Q: The target is tRNA threonylcarbamoyladenosine biosynthesis protein TsaE from Bartonella, and the binder is a small helical protein.
Target sequence: MNFDFFLENEEATKIFAKNLALSLKPGDLVTLQGDLGTGKSTIARTIIQTLANNDTMEVPSPTFTLVQSYQLPQFEIIHADLYRLSMVEEIDELGLHEEREKNILLVEWPERSADLLESATFALALHYKAQGRHVTLRSAQHSIERLQQSFAIPT
Starting binder sequence: HRPPTAAERKLRRMAIALGIAMRFYEQLERSGEVSEESLERFRRRIEQMYEAYLAQLARVEEEERRRQ

Folding the sequences together gives this model.
Amino acid sequence: MNFDFFLENEEATKIFAKNLALSLKPGDLVTLQGDLGTGKSTIARTIIQTLANNDTMEVPSPTFTLVQSYQLPQFEIIHADLYRLSMVEEIDELGLHEEREKNILLVEWPERSADLLESATFALALHYKAQGRHVTLRSAQHSIERLQQSFAIPT
Amino acid sequence: HRPPTAAERKLRRMAIALGIAMRFYEQLERSGEVSEESLERFRRRIEQMYEAYLAQLARVEEEERRRQ
Repeated sequence: MNFDFFLENEEATKIFAKNLALSLKPGDLVTLQGDLGTGKSTIARTIIQTLANNDTMEVPSPTFTLVQSYQLPQFEIIHADLYRLSMVEEIDELGLHEEREKNILLVEWPERSADLLESATFALALHYKAQGRHVTLRSAQHSIERLQQSFAIPT
Repeated sequence: HRPPTAAERKLRRMAIALGIAMRFYEQLERSGEVSEESLERFRRRIEQMYEAYLAQLARVEEEERRRQ
């Protein structure tokens, strides 16, 4: 299923990302599409900080390192950025599908891997719109109930 | 003119979260792909969010009156 959201500013983007983070479990893949500066890294960083229960945790961009891991008590969060890769073989060598079975994967710039796009639990596409961002969220059907639970947590 | 208070910042975050939840609910309802029972559970949670928002709004309004 596909959903649309307008995120007026960075605070709205972070709240959206926190809601999504609370729905995630090991085995999930989140893909993040969008041009530079649309908020992909803000969403990825917020997800990692939320799951680690540490809002000040440093989350450096994996654009140059390609893959960064964040160890949590029972699983890892794997954060990958495929922007600098051009060939499917390079992407396959990262072993992301193997890491997914017991971990949470966040993949920026997934466009070069049809396998990652098709298998995503949640696929986000971000676009500039007026003073904010338009986000399209594609959710795997089996994951929609988890989104419902996480998107309406009283605070 | 002045920077927002902590109570005002909290109110803004609650309004944003409520708007996101309501937008999600609207789309689920239009899709027809989730059960009415599921939609009712989600709506009740949104109602709880709205009640919390109104309580926080009252705090902000009381703080504003005390500054006047």
Structures and outcomes here are all computed, the outcomes from how a structure prediction model rates the interface, and no experiment has confirmed them. The first candidate carries the mutation F24->H. F24 sits on the binder's first helix, against the target's F3, F5, L147, Q148 and F151. What does histidine do there?

A: The mutation is computed to be strongly unfavorable, so F24 stays. The model no longer places the binder's residue 24 with confidence, so there are no new contacts to read. A likely reason is polarity: histidine is smaller and more polar than phenylalanine, and this pocket is mostly greasy.

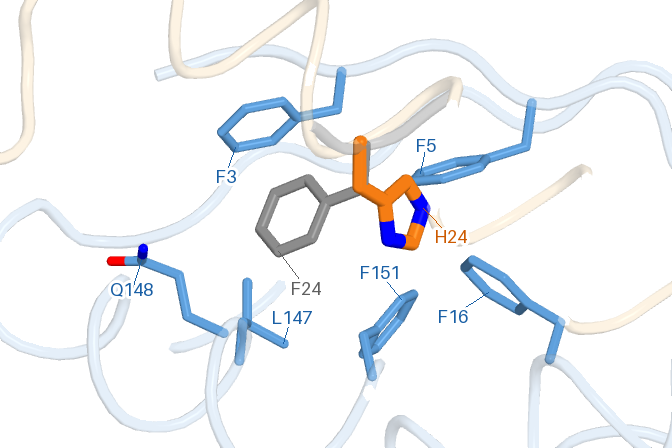
Binder mutation F24->H, old side chain in gray and new one in orange, laid onto the earlier design's pose beside the target's F3, F5, F16, L147, Q148 and F151 in blue. Only one of the repeated predictions is pictured each time, with dashes for its possible hydrogen bonds; the discussion ignores those that don't recur across predictions.

Q: Next is I20->L, also on the first helix. The binder's I20 lies against the target's F5, F16 and F151. Does leucine, the same size but branched differently, change anything?

A: It is computed to be favorable, and L20 is carried forward into the best design so far. Leucine keeps all of the isoleucine's neighbors and also reaches the target's I15. Since the two side chains are equally greasy, the gain probably comes from shape, with leucine filling this hydrophobic patch a little better.

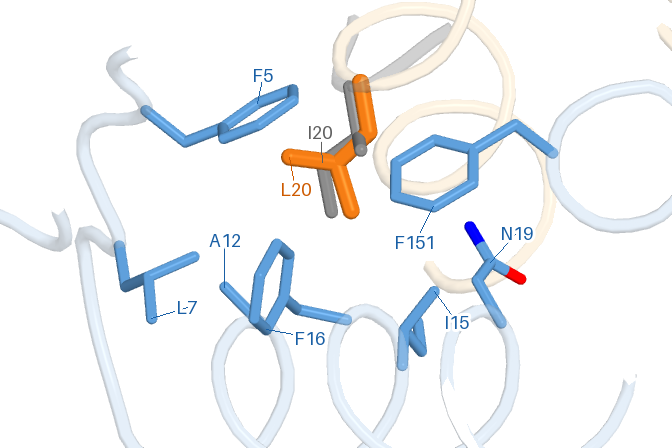
Binder mutation I20->L, with the target's F5, L7, A12, I15, F16, N19 and F151.

Q: One turn earlier on the same helix, the binder's I16 packs against the target's E11, A12 and I15. The next candidate trims it slightly, I16->V. Is valine enough?

A: Apparently not: the mutation is computed to be strongly unfavorable, and I16 stays. The model gives no trustworthy placement for V16, so its contacts can't be compared. Valine is just as hydrophobic in character but one carbon shorter, so lost reach is the plausible cause, though the size of the drop is more than that alone would suggest.

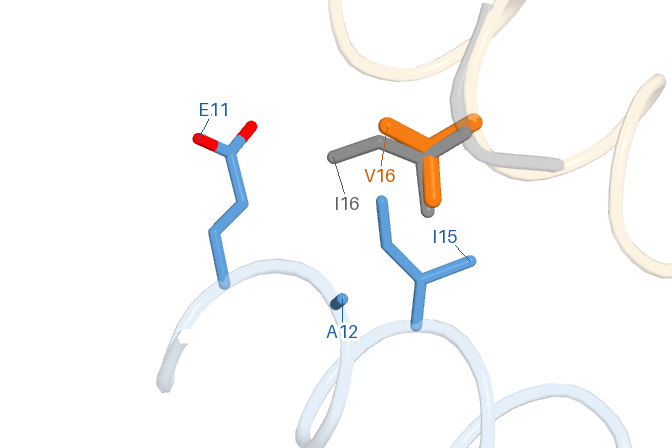
Binder mutation I16->V, with the target's E11, A12 and I15.

Q: Now A17->S, beside I16 on the first helix. The binder's A17 only grazes the target's I15 and F151. Does a small hydroxyl help or hurt at such a spot?

A: The candidate is computed to be favorable, and S17 joins L20 in the best design so far. The serine still brushes I15 and F151 and now comes near the target's T155 as well. Serine is scarcely larger than alanine, so it fits easily, and its polar group may suit the neighborhood of a threonine. The contacts are light, so that explanation is tentative.

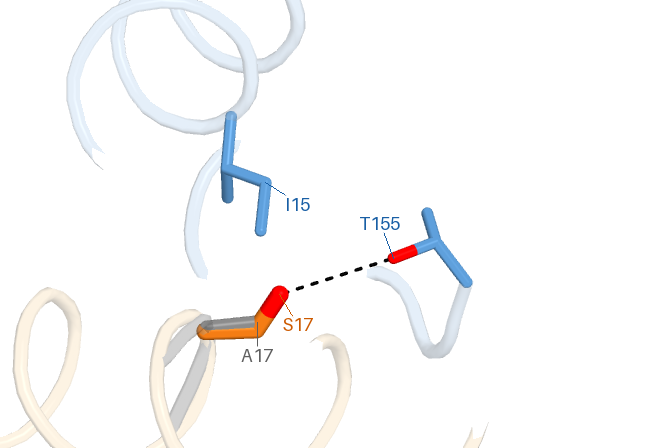
Binder mutation A17->S, with the target's I15 and T155.

Q: The next mutation is in the loop between the binder's helices, V34->P. V34 makes only a glancing contact with the target's I144. Can proline take its place?

A: It is computed to be unfavorable, and V34 is kept. P34 drifts from I144 to an equally faint touch on the target's Q148. Such weak contacts hardly account for the result; proline's rigidity may disturb the loop instead.

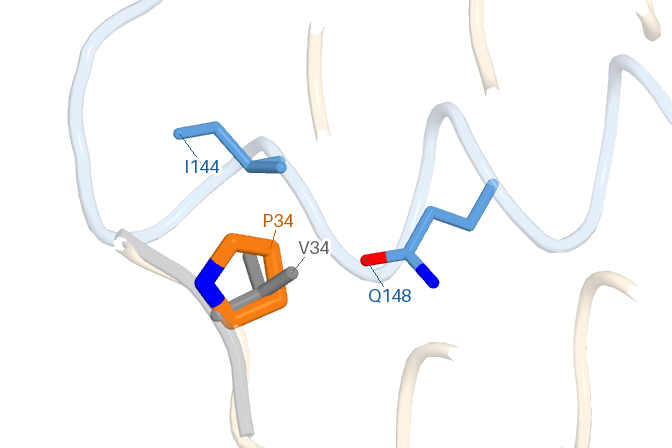
Binder mutation V34->P, with the target's I144 and Q148.

Q: On the second helix, the binder's F42 packs against the target's Q148 and A152. The candidate is F42->V. Does this position need an aromatic ring?

A: It seems to need more than valine offers, because the mutation is computed to be strongly unfavorable. F42 remains. V42 still meets Q148 but no longer A152. Elsewhere, the binder's L20 loses its packing on F151 and S38 loses its hydrogen bond to Q148, while A21 picks up A152 and both L28 and S31 pick up M1. The smaller side chain probably leaves space that these shifts don't make good.

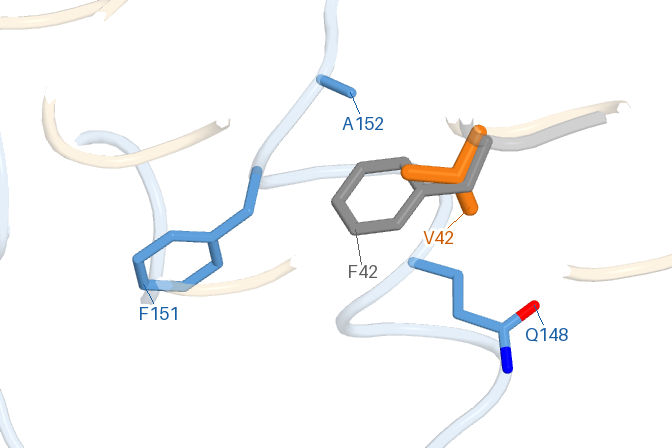
Binder mutation F42->V, with the target's Q148, F151 and A152.

Q: Back on the first helix, the binder's Q27 packs on the target's F3 and D4, and its side chain hydrogen-bonds to the backbone of D4. Q27->N keeps the amide but shortens the arm. Is the chemistry enough without the length?

A: The mutation is computed to be strongly unfavorable, and Q27 stays. N27 keeps the hydrogen bond to D4's backbone and the packing on F3, but not the packing on D4. New contacts from the binder's L28 and S31 to M1, and from R45 to the backbone of Q149, don't rescue it. The shorter side chain likely fills the site less well.

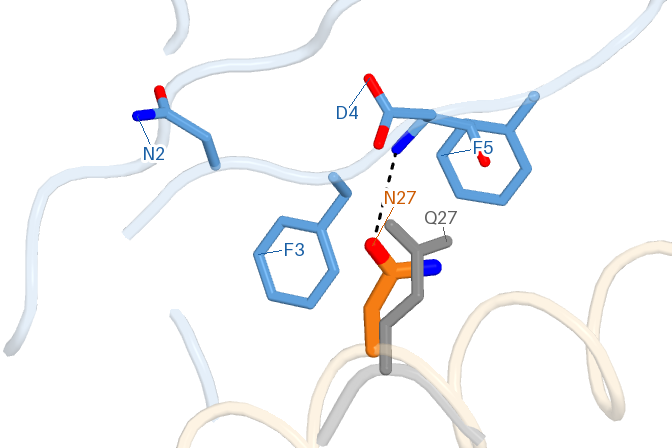
Binder mutation Q27->N, with the target's N2, F3, D4 and F5.

Q: Then take the same position the other way: Q27->K replaces the amide with a long, positively charged side chain, close to the target's acidic D4. Does charge do better?

A: This too is computed to be strongly unfavorable, so the glutamine is retained. The model has no reliable placement for K27. Opposite charge nearby is evidently not sufficient in the prediction. Taken with the asparagine result, the inference is that this site suits an amide at glutamine's length.

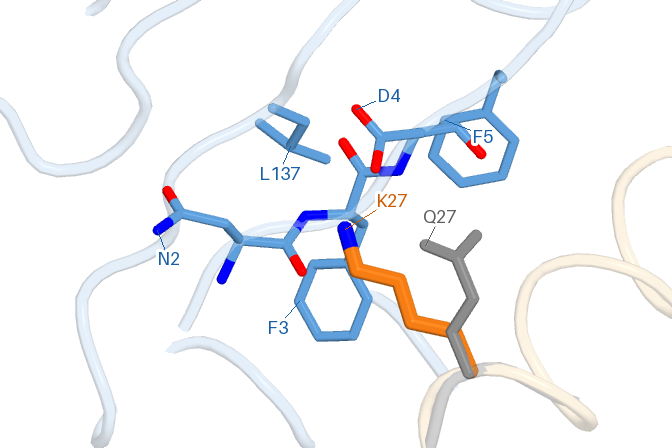
Binder mutation Q27->K, laid onto the earlier design's pose, with the target's N2, F3, D4, F5 and L137.

Q: The next candidate changes a residue near the start of the first helix, R9->Q. The binder's R9 has no lasting contact with the target. Can removing its charge matter?

A: It is computed to be favorable, and Q9 is carried forward alongside L20 and S17. Q9 has no lasting contact with the target either, so the contacts don't explain the gain. An effect of lowering the binder's positive charge is possible, but nothing here confirms it.

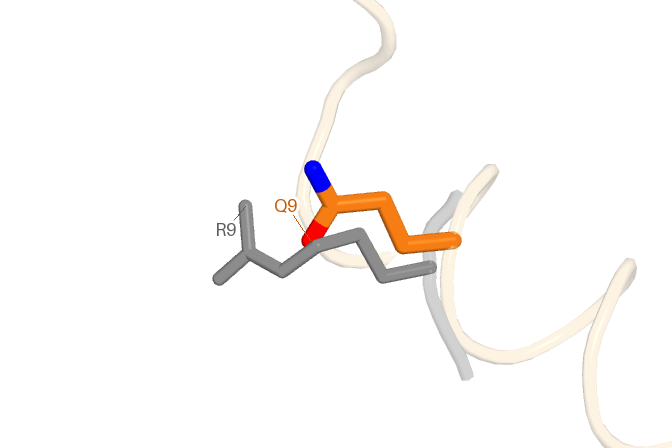
Binder mutation R9->Q, with no target residue close enough to be drawn.

Q: The binder's R23, on the first helix, looks busy: a salt bridge to the target's D4, a side-chain hydrogen bond to D4's backbone, and packing on F5. What if it becomes R23->N?

A: The result is computed to be roughly neutral, so the best design so far is unchanged. N23 merely skims D4 and F5, and the binder's L20 loses its packing on F5. Asparagine is short and uncharged, which fits the loss of the salt bridge. That bridge, then, seems to add little to the prediction.

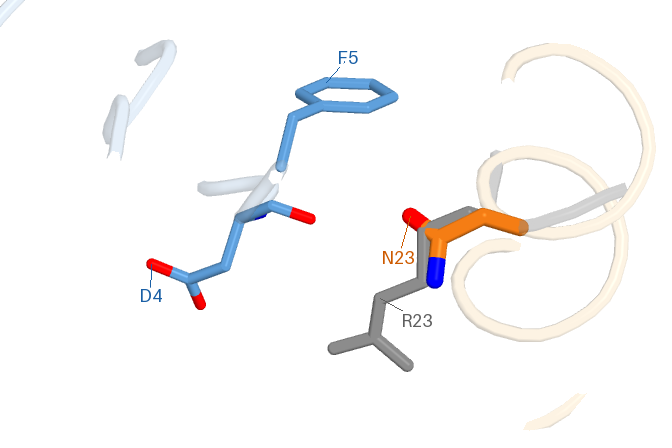
Binder mutation R23->N, with the target's D4 and F5.

Q: A21->Y puts a large aromatic side chain on the first helix, where the binder's alanine just grazes the target's F151. Does the extra surface pay?

A: No; it is computed to be strongly unfavorable, and A21 stays. Y21 does pack on F151 and A152, but the binder's F42 gives up its own packing on A152. Tyrosine's bulk probably crowds a place already served by F42.

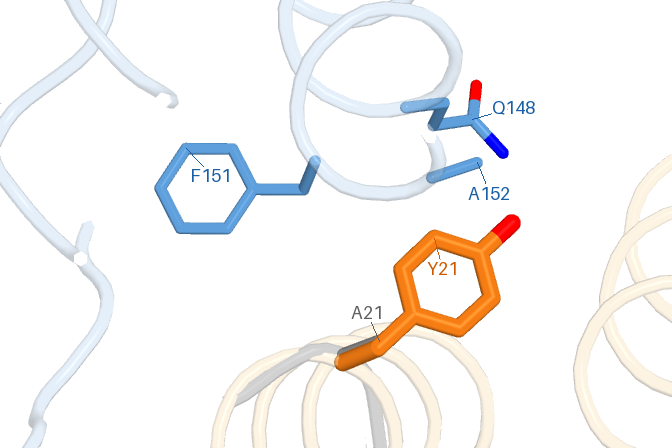
Binder mutation A21->Y, with the target's Q148, F151 and A152.

Q: On the second helix, the binder's R41 forms a salt bridge with the target's E145. The mutation R41->F trades charge for an aromatic ring. Which does the site prefer?

A: Charge, it appears: the candidate is computed to be unfavorable, and R41 is kept. F41 finds no lasting contact with the target, while the binder's R45 gains a hydrogen bond to A152's backbone. Phenylalanine can't pair with a glutamate's charge, which probably accounts for the loss.

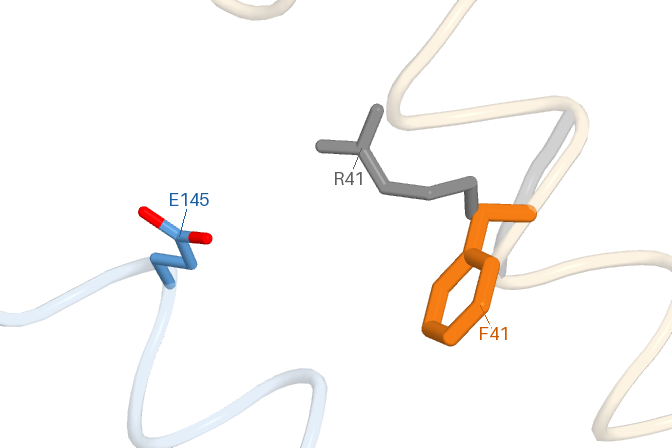
Binder mutation R41->F, with the target's E145.

Q: Return to R23, with its salt bridge and hydrogen bond to the target's D4 and its packing on F5. R23->K preserves the positive charge. Does that improve on arginine?

A: It is computed to make almost no difference, and R23 stays. K23 still packs on F5 but shows neither polar contact with D4. Like the asparagine, it suggests that this position tolerates changes in both length and charge.

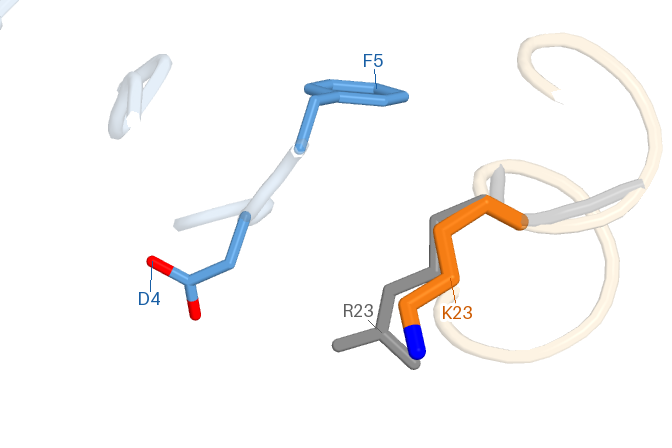
Binder mutation R23->K, with the target's D4 and F5.

Q: The loop residue V34 comes up again, this time as V34->T. The binder's valine barely meets the target's I144. Does a more polar side chain of similar shape matter?

A: Hardly: the mutation is computed to be close to neutral, and V34 remains. T34 lightly touches Q148 instead of I144, just as P34 does. Because the same shift accompanies different outcomes, contact with the target isn't what separates threonine from proline; proline's effect on the loop is the likelier difference.

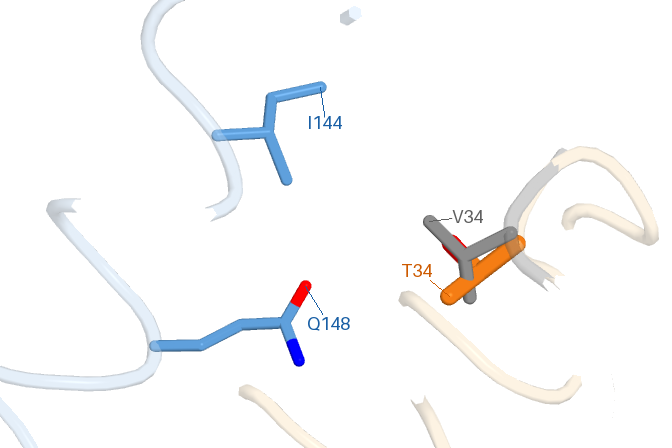
Binder mutation V34->T, with the target's I144 and Q148.

Q: The binder's R13, on the first helix, packs on the target's I15. What follows from R13->N?

A: Little change: it is computed to be about neutral, so R13 is retained. N13 also packs on I15, and the binder's R45 gains a hydrogen bond to A152's backbone. With the I15 contact preserved, the long charged side chain seems dispensable here.

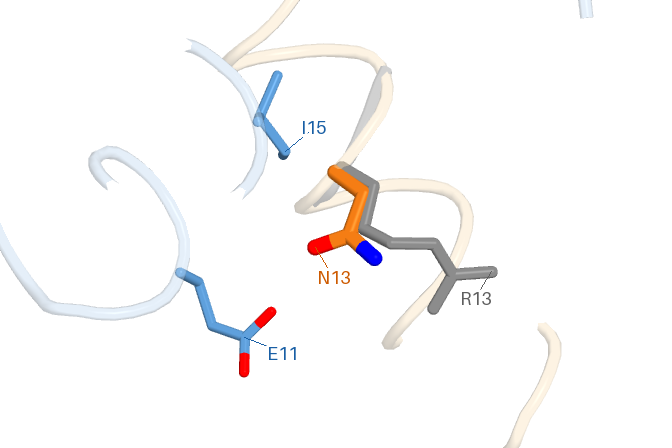
Binder mutation R13->N, with the target's E11 and I15.

Q: R45 itself is next. On the binder's second helix, it packs on the target's A152 in the best design so far. Can R45->Y do the same job with a ring?

A: The mutation is computed to be unfavorable, and R45 stays. Y45 still packs on A152, so that contact doesn't explain the drop. Tyrosine lacks arginine's positive charge, which may matter at this edge.

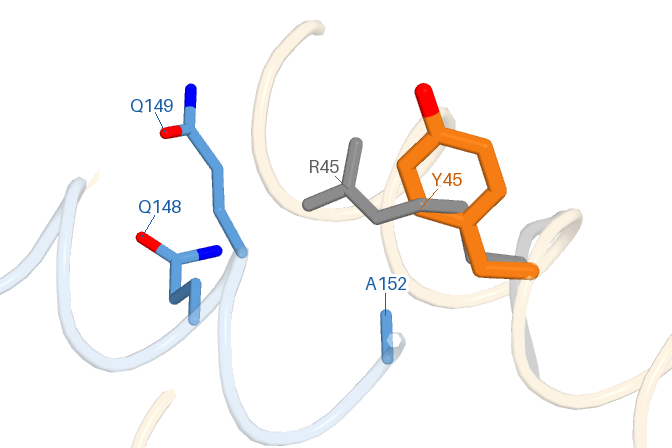
Binder mutation R45->Y, with the target's Q148, Q149 and A152.

Q: Finally, E61->A lies far along the second helix, where the binder's E61 has no lasting contact with the target. Does losing this negative charge register?

A: It is computed to be essentially neutral, and E61 is kept. A61 has no lasting contact either. The binder's R45 gains hydrogen bonds to the backbone of Q149 and A152, yet the prediction barely moves, so those bonds are probably worth little by themselves.

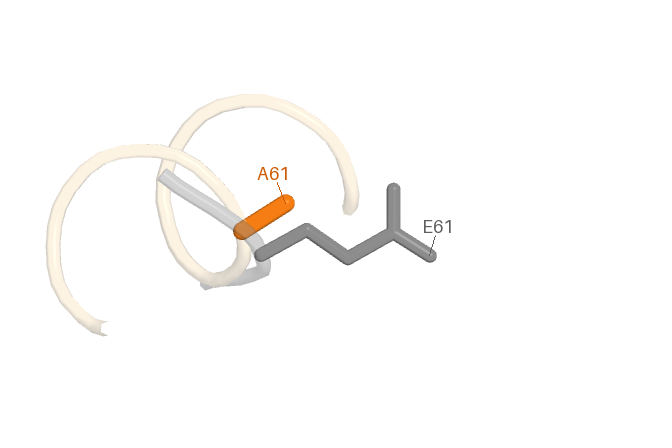
Binder mutation E61->A, with no target residue close enough to be drawn.

Q: Which design ends up best?

A: The one carrying I20->L/A17->S/R9->Q, which is computed to be strongly favorable relative to the start.
Final binder sequence: HRPPTAAEQKLRRMAISLGLAMRFYEQLERSGEVSEESLERFRRRIEQMYEAYLAQLARVEEEERRRQ

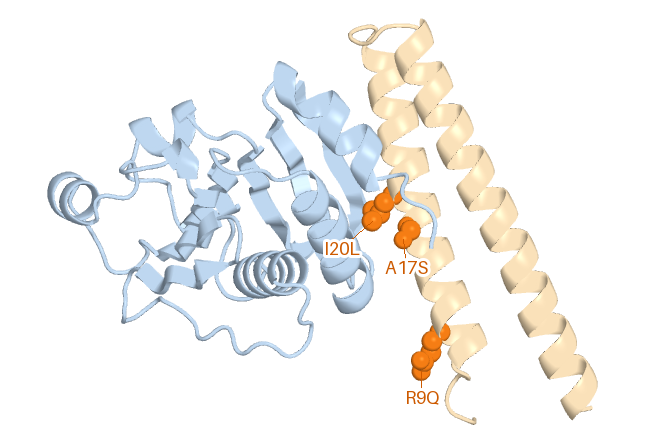
The whole final complex, target in pale blue and binder in pale orange, with the side chains that differ from the start as orange spheres.

Q: So what does this target want from a binder?

A: The predictions favor a greasy core on the first helix. Phenylalanine at 24 sits among the target's F3, F5, L147 and F151, leucine at 20 beats isoleucine, and isoleucine at 16 should not be trimmed to valine. From the second helix, F42 adds needed bulk over Q148 and A152. Position 21 should stay small, at least not tyrosine, and 17 accepts a serine.

Polar positions differ in how exacting they are. Glutamine at 27 appears to need both its amide and its length beside D4. Arginine is favored over phenylalanine at 41, where it faces E145, and over tyrosine at 45, though the reason at 45 is less clear. Positions 23 and 13 are forgiving in the changes tried, even when a salt bridge disappears.

What to avoid is a polar ring in the hydrophobic pocket, shortened side chains at 16, 27 and 42, and proline at 34 in the loop. The gain from glutamine at 9 remains unexplained, so it is a weaker guide for other designs.